Arginines, a lysine and uncharged polar groups lie among small hydrophobic patches at this site on an ArsR family transcriptional regulator. The chemical problem for a helical minibinder is to fit a surface that mixes all of these across helices and strands. The structures here are computed, and every outcome is a model's judgment of the interface, untested by experiment.

Target sequence: MSARMHLSSAQDAHPRPPGDSDAYARAAEVLALLGDRTRLILLKRLAGGEADVSTLTRASGAARPAVSQHLARLRLAGVVSTRKDGRRVVYSLPEGPVRRVVDEALRLTDR

Starting binder, 64 residues: SVEDLRAELHELVDNAREIGLTPEKAREFHRAVDEAPDGEVPRVALEIFAEVDRLFEEQRRRAQ

Predicted structure:
């Protein structure tokens, strides 16, 4: 099973095999991952286009090592994708439920 | 891919030098990333994350 999050997994009346984690536990892990001020900033910036660590460091105002660790955590969890461009690693946020959750979470603060 | 994850971890280790990761520990982590079998690279990542967390906690305490 990929480490990527599958927020759209369907549930029906038939229980799924134990090999799939508890849907609540998986959702809690995703929400915990998104529950960081800097990670939200990074994900929102990536929603506007792919970027490397230097660009994301400037956009977030966080220390470069903190940004690098956040991105590696997001990548390990399958939330963001990467590609190499020479010596650089370029991060992207695919369209999908993570982007929608980030957008809704930010909407909660529009007051 | 695992190779992309290795590249990300090497970059993280290099960046962690800015917050106090010693050259000796950096060399150990770089070796661990290179030498770990593909299935173990996520575990090595968690070890690196833990050390980076510790370094940030030390930095925060000194800044108070």
């Amino acid at each position: 099973m990929s480490a990527r999050m599958h927020l759209s997994s369907a549930q029906d009346a038939h229980p799924r095999p134990p090999g799939d984690s508890d849907a609540y536990a998986r959702a809690a892990e995703v929400l915990a991952l998104l529950g960081d001020r800097t990670r939200l900033i990074l994900l929102k910036r990536l929603a506007g286009g792919e970027a490397d660590v230097s660009t994301l460091t400037r956009a977030s105002g966080a220390a470069r090592p903190a940004v690098s660790q956040h991105l590696a955590r997001l990548r390990l969890a399958g939330v963001v994708s990467t590609r190499k461009d020479g010596r650089r690693v370029v991060y992207s946020l695919p369209e999908g439920p993570v982007r929608r959750v980030v957008d809704e979470a930010l909407r909660l603060t529009d007051r | 891919s695992v190779e992309d994850l290795r590249a990300e971890l090497h970059e993280l280790v290099d960046n962690a030098r800015e917050i106090g990761l010693t050259p000796e520990k950096a060399r150990e982590f770089h070796r661990a990333v290179d030498e770990a079998p593909d299935g173990e690279v996520p575990r090595v990542a968690l070890e690196i994350f833990a050390e980076v967390d510790r370094l940030f906690e030390e930095q925060r305490r000194r800044a108070q």

What happens when binder Leu12, in helix 1, is changed to Pro? The mutant ranks worse. Leucine rests against target Ser68 and Gln69, whereas with proline the model cannot place the binder reliably. Proline lacks the amide hydrogen that a helix uses for backbone hydrogen bonding, so it probably disturbs helix 1.

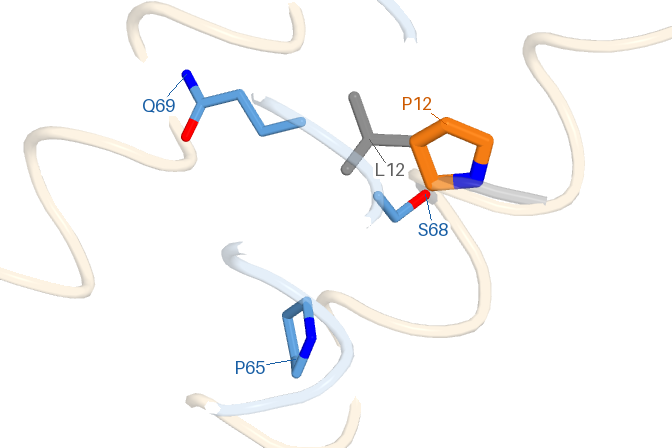
Leu12 to Pro is laid onto the earlier pose near target Pro65, Ser68 and Gln69, with the old side chain gray, the new one orange and target residues blue. Each close-up shows one of several predicted models, with close polar atoms joined by dashes; the description keeps to bonds found in a majority of the models.

How does Asp53 to Glu, in binder helix 3, fare? It is predicted to impair binding severely. Aspartate forms a hydrogen bond with target Gln69 and a salt bridge with Arg73, but glutamate yields no dependable pose. Since the charge is unchanged, the extra methylene may put the carboxylate out of register.

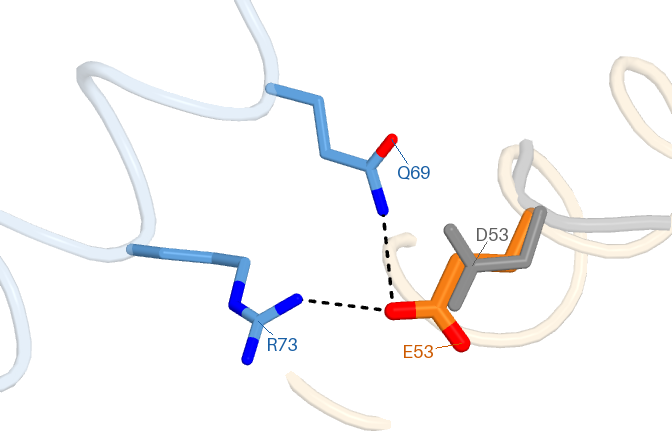
Asp53 to Glu is shown with target Gln69 and Arg73.

What does Glu8 to Asp do in binder helix 1? It ranks better and becomes the working design. Glutamate lies against target Arg75, Val89 and Tyr91. Aspartate keeps the salt bridge to Arg75, touches Ala72 and hydrogen-bonds to Tyr91. Binder Asp4 and Leu5 now also meet target Arg75, while binder Ser1 loses its backbone hydrogen bond there. The shorter side chain may let the helix settle closer.

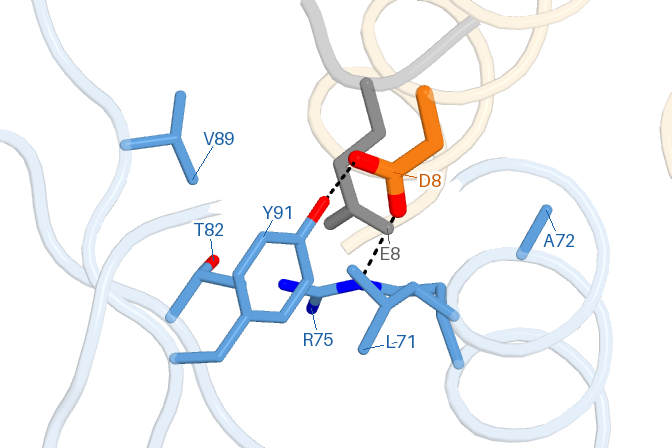
Glu8 to Asp is shown with target Ala72, Arg75, Val89 and Tyr91.

What follows from Leu5 to Phe, also in binder helix 1? By the model, this mutant is much less likely to bind. Leucine touches target Arg75, and the ring adds Ala72 and Leu76. However, binder Asp4 loses its packing and salt bridge with target Arg75, and binder Asp8 leaves target Ala72. The ring seems to gain contacts at its neighbours' expense.

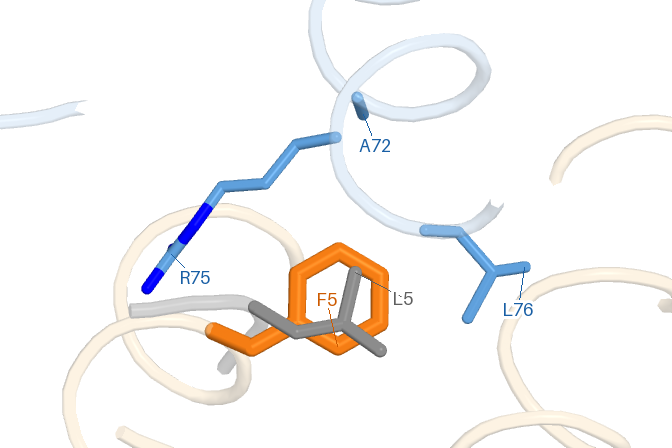
Leu5 to Phe is shown with target Ala72, Arg75 and Leu76.

How does the binder respond to Leu12 to Arg? It ranks far worse. Leucine's fit against target Ser68 and Gln69 gives way to an uncertain placement of the binder. A long, charged side chain is plausibly hard to accommodate against this helix, with target Arg64 nearby.

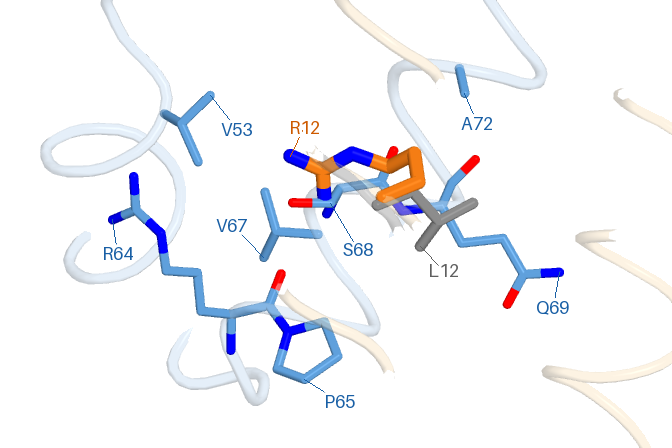
Leu12 to Arg is laid onto the earlier pose near target Arg64, Ser68 and Gln69.

And what about binder Leu12 to Val? This substitution is predicted to improve binding and joins Asp8 in the working design. Valine touches the same target residues, Ser68 and Gln69, while the backbone hydrogen bond between binder Phe49 and target Gln69 disappears. These contacts do not explain the gain, though the variants here suggest a preference for a compact nonpolar residue that leaves the helix intact.

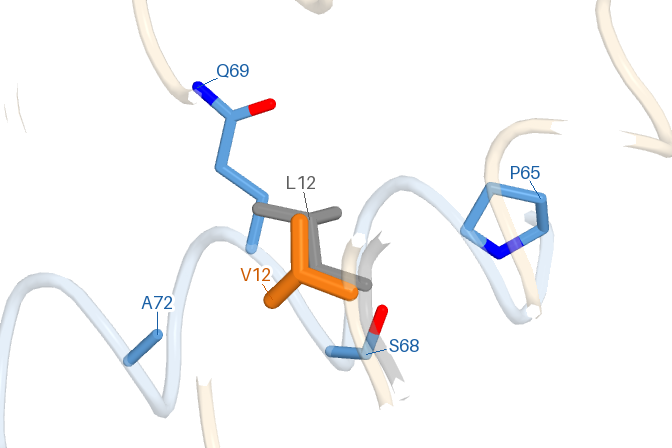
Leu12 to Val is shown with target Pro65, Ser68, Gln69 and Ala72.

What is the effect of Ala45 to Val in binder helix 3? Predicted binding suffers greatly. Alanine only grazes target Leu76, and valine finds no consistent partner. The binder shifts, making some new contacts, but its Asp4 loses the salt bridge to target Arg75 and a hydrogen bond to Thr82. Added bulk may be incompatible with the previous seating.

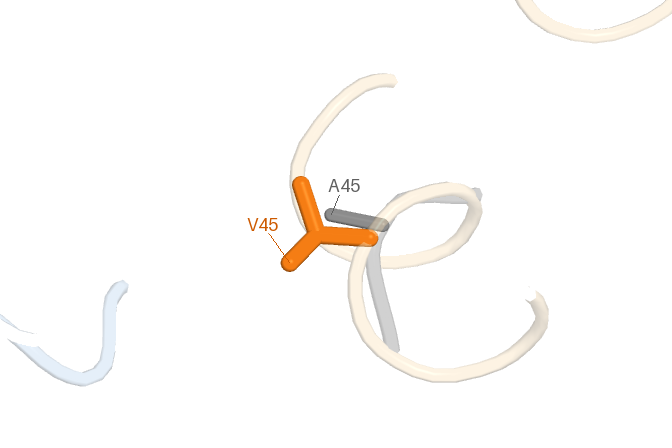
Ala45 to Val is shown with the old binder laid onto the new pose and no target residue near enough to draw.

Where does binder Ala45 to Thr rank? It comes far below the working design. The light touch on target Leu76 is replaced by no lasting contact, the binder moves, and its Asp4 loses the same interactions. Threonine is polar but shaped like valine, which points to size or branching as the likelier cause.

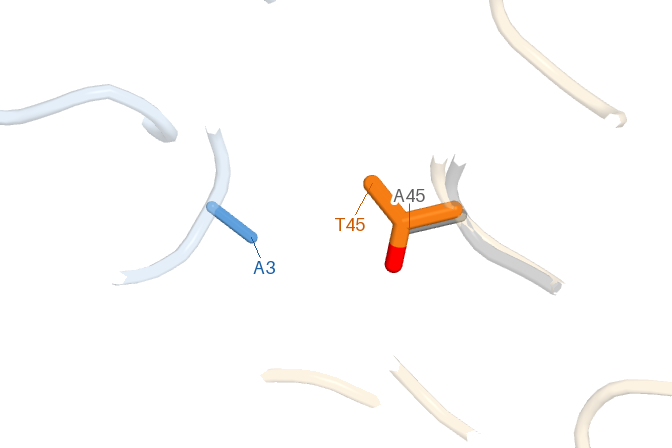
Ala45 to Thr is shown near target Ala3, with the old binder laid onto the new pose.

What comes of Asn15 to Trp in binder helix 1? The model finds binding far less likely. Asparagine sits against target Arg64 and Pro65 and hydrogen-bonds to Ser68, while the mutant has no convincing pose. The large indole probably cannot reproduce the small amide's close polar fit.

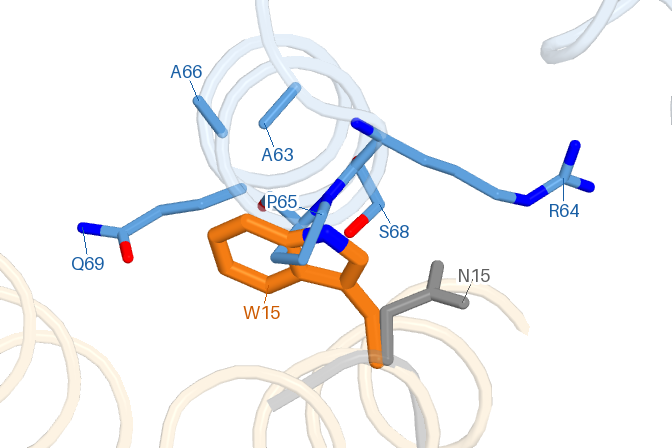
Asn15 to Trp is laid onto the earlier pose near target Arg64, Pro65 and Ser68.

How does Pro42 to Ala, in binder helix 3, compare? It ranks much worse. The proline ring leans on target Leu76, which alanine scarcely reaches. Binder Asp4 also loses its hydrogen bond to target Thr82, and binder Asp8 its packing against target Tyr91. This small hydrophobic contact may steady the wider interface.

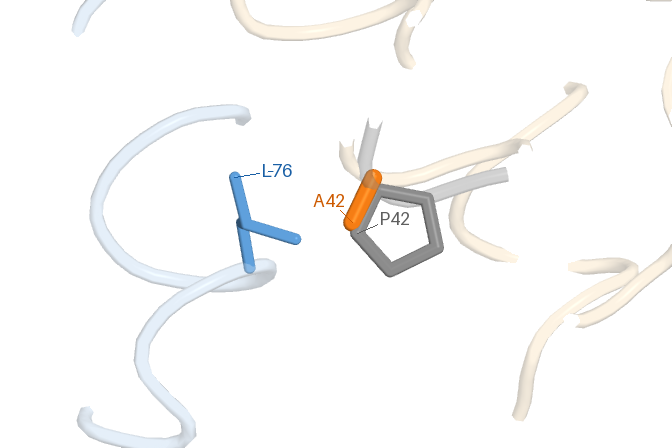
Pro42 to Ala is shown with target Leu76.

What does the model make of binder Ala45 to Phe? It predicts impaired binding. Where alanine brushes target Leu76, the ring engages both Leu76 and Met5. Yet the binder shifts again, and its Asp4 parts from target Arg75 and Thr82. The new packing may soften the penalty, but every larger residue tried here disturbs the pose.

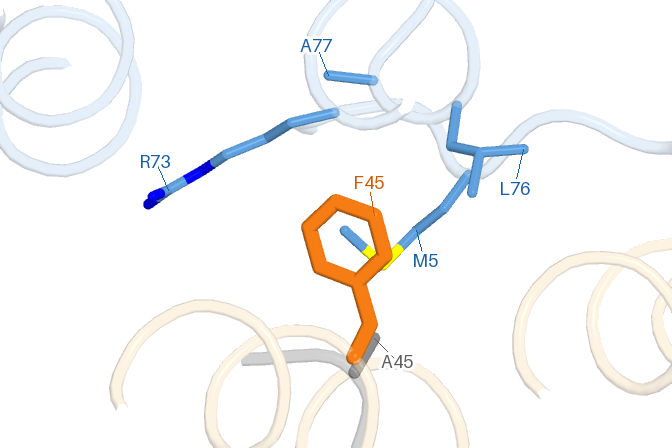
Ala45 to Phe is shown near target Met5, Arg73 and Leu76, with the old binder laid onto the new pose.

What happens with Phe56 to Trp in binder helix 3? The mutant ranks far worse. Phenylalanine covers target Pro65 and Ala66, but with tryptophan no reliable arrangement emerges. The fused rings may be too large for this small patch.

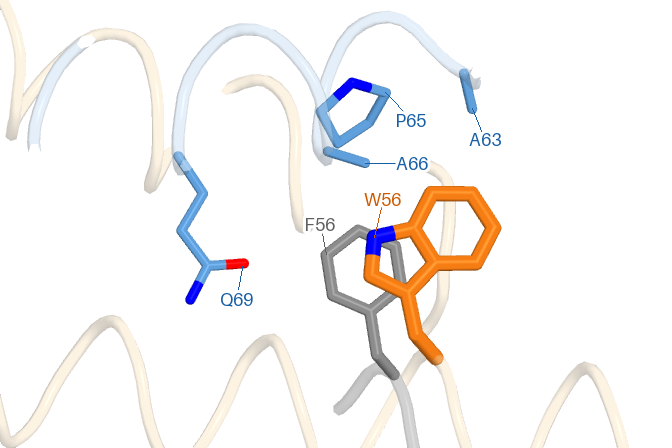
Phe56 to Trp is shown with target Ala63, Pro65, Ala66 and Gln69.

How does Asp8 to Val, in binder helix 1, fare? It is predicted to improve binding greatly and enters the working design alongside Val12. Valine gives up the salt bridge to target Arg75 and the hydrogen bond to Tyr91, and nestles among Ala72, Thr82 and Tyr91. Binder Ala7 now meets target Lys84, and binder Glu11 hydrogen-bonds to target Tyr91. Binder Asp4 trades its polar bonds for packing against target Thr82. The progression from Glu through Asp to Val suggests that this spot, with its methyl groups and aromatic ring, suits a short nonpolar side chain.

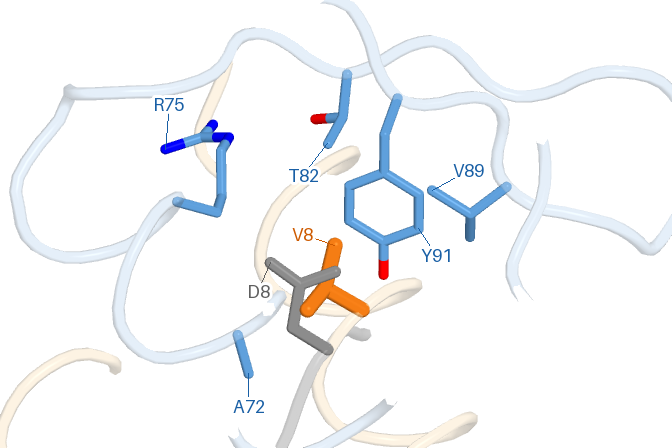
Asp8 to Val is shown with target Ala72, Arg75, Thr82 and Tyr91.

What does Phe49 to Leu do in binder helix 3? It ranks about the same and is not kept. Leucine retains the backbone hydrogen bond to target Gln69 and the packing with Gln69 and Arg73, but loses Ala72 and Leu76. Binder Ala45 and Leu46 take up contact with target Leu76 as binder Pro42 lets go, which may compensate.

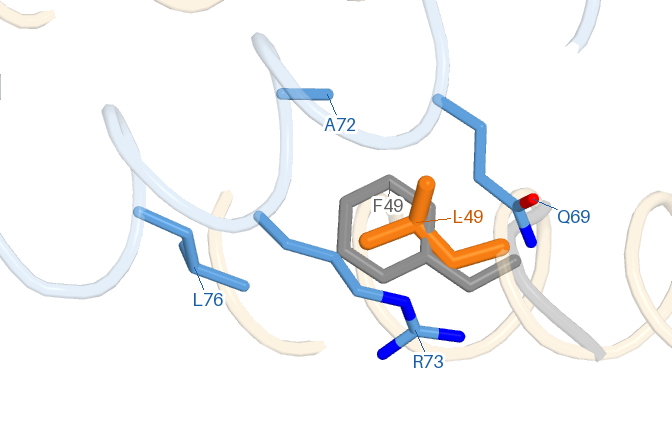
Phe49 to Leu is shown with target Gln69, Ala72, Arg73 and Leu76.

What is the effect of Asp4 to Leu in binder helix 1? Predicted binding hardly changes, and Asp4 stays. Contact moves from target Thr82 to Arg83 and Lys84. Binder Leu5 gains target Leu76 while binder Val8 loses target Thr82, so the changes may cancel.

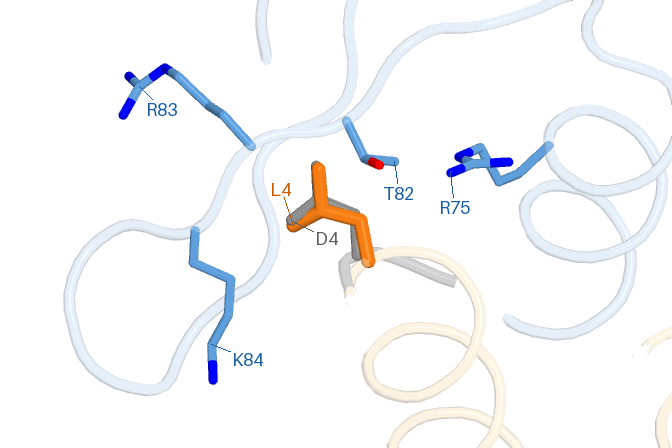
Asp4 to Leu is shown with target Arg75, Thr82, Arg83 and Lys84.

Where does binder Phe56 to Met rank? It is roughly level with the working design, which keeps Phe56. Methionine covers target Pro65 and Ala66 as the ring does, suggesting that a nonpolar side chain of moderate size suffices.

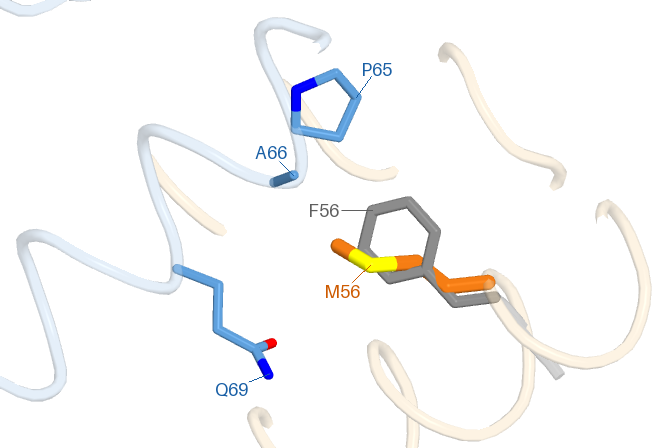
Phe56 to Met is shown with target Pro65, Ala66 and Gln69.

The best design overall carries Glu8 to Val and Leu12 to Val. It ranks far better than the start, and its interface is predicted with confidence.

Final sequence: SVEDLRAVLHEVVDNAREIGLTPEKAREFHRAVDEAPDGEVPRVALEIFAEVDRLFEEQRRRAQ

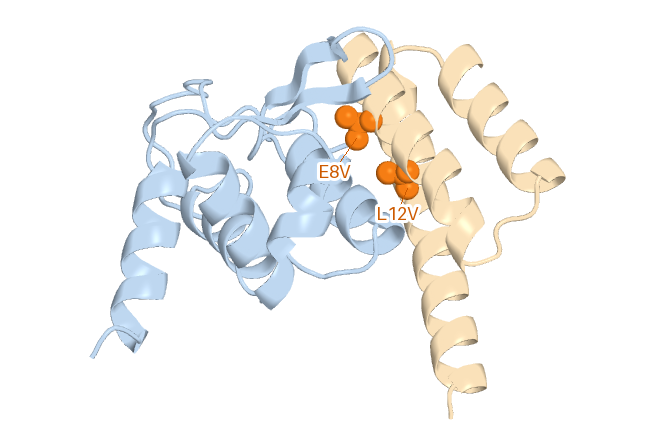
The final complex shows the target in pale blue and the binder in pale orange, with side chains that differ from the start as orange spheres.

For this target, the predictions favor compact nonpolar side chains on binder helix 1: Val8 against target Ala72, Thr82 and Tyr91, and Val12 against target Ser68. They favor short polar side chains elsewhere, with binder Asn15 bonding to target Arg64 and Ser68, and binder Asp53 to target Gln69 and Arg73. Binder helix 3 supplies hydrophobic cover through Pro42, Phe or Leu at 49, and Phe or Met at 56, while binder position 4 accepts Asp or Leu. On the binder, the model disfavors enlarging Ala45, trimming Pro42 to Ala, lengthening Asp53, placing Pro or Arg at 12, and introducing Phe at 5 or Trp at 15 or 56.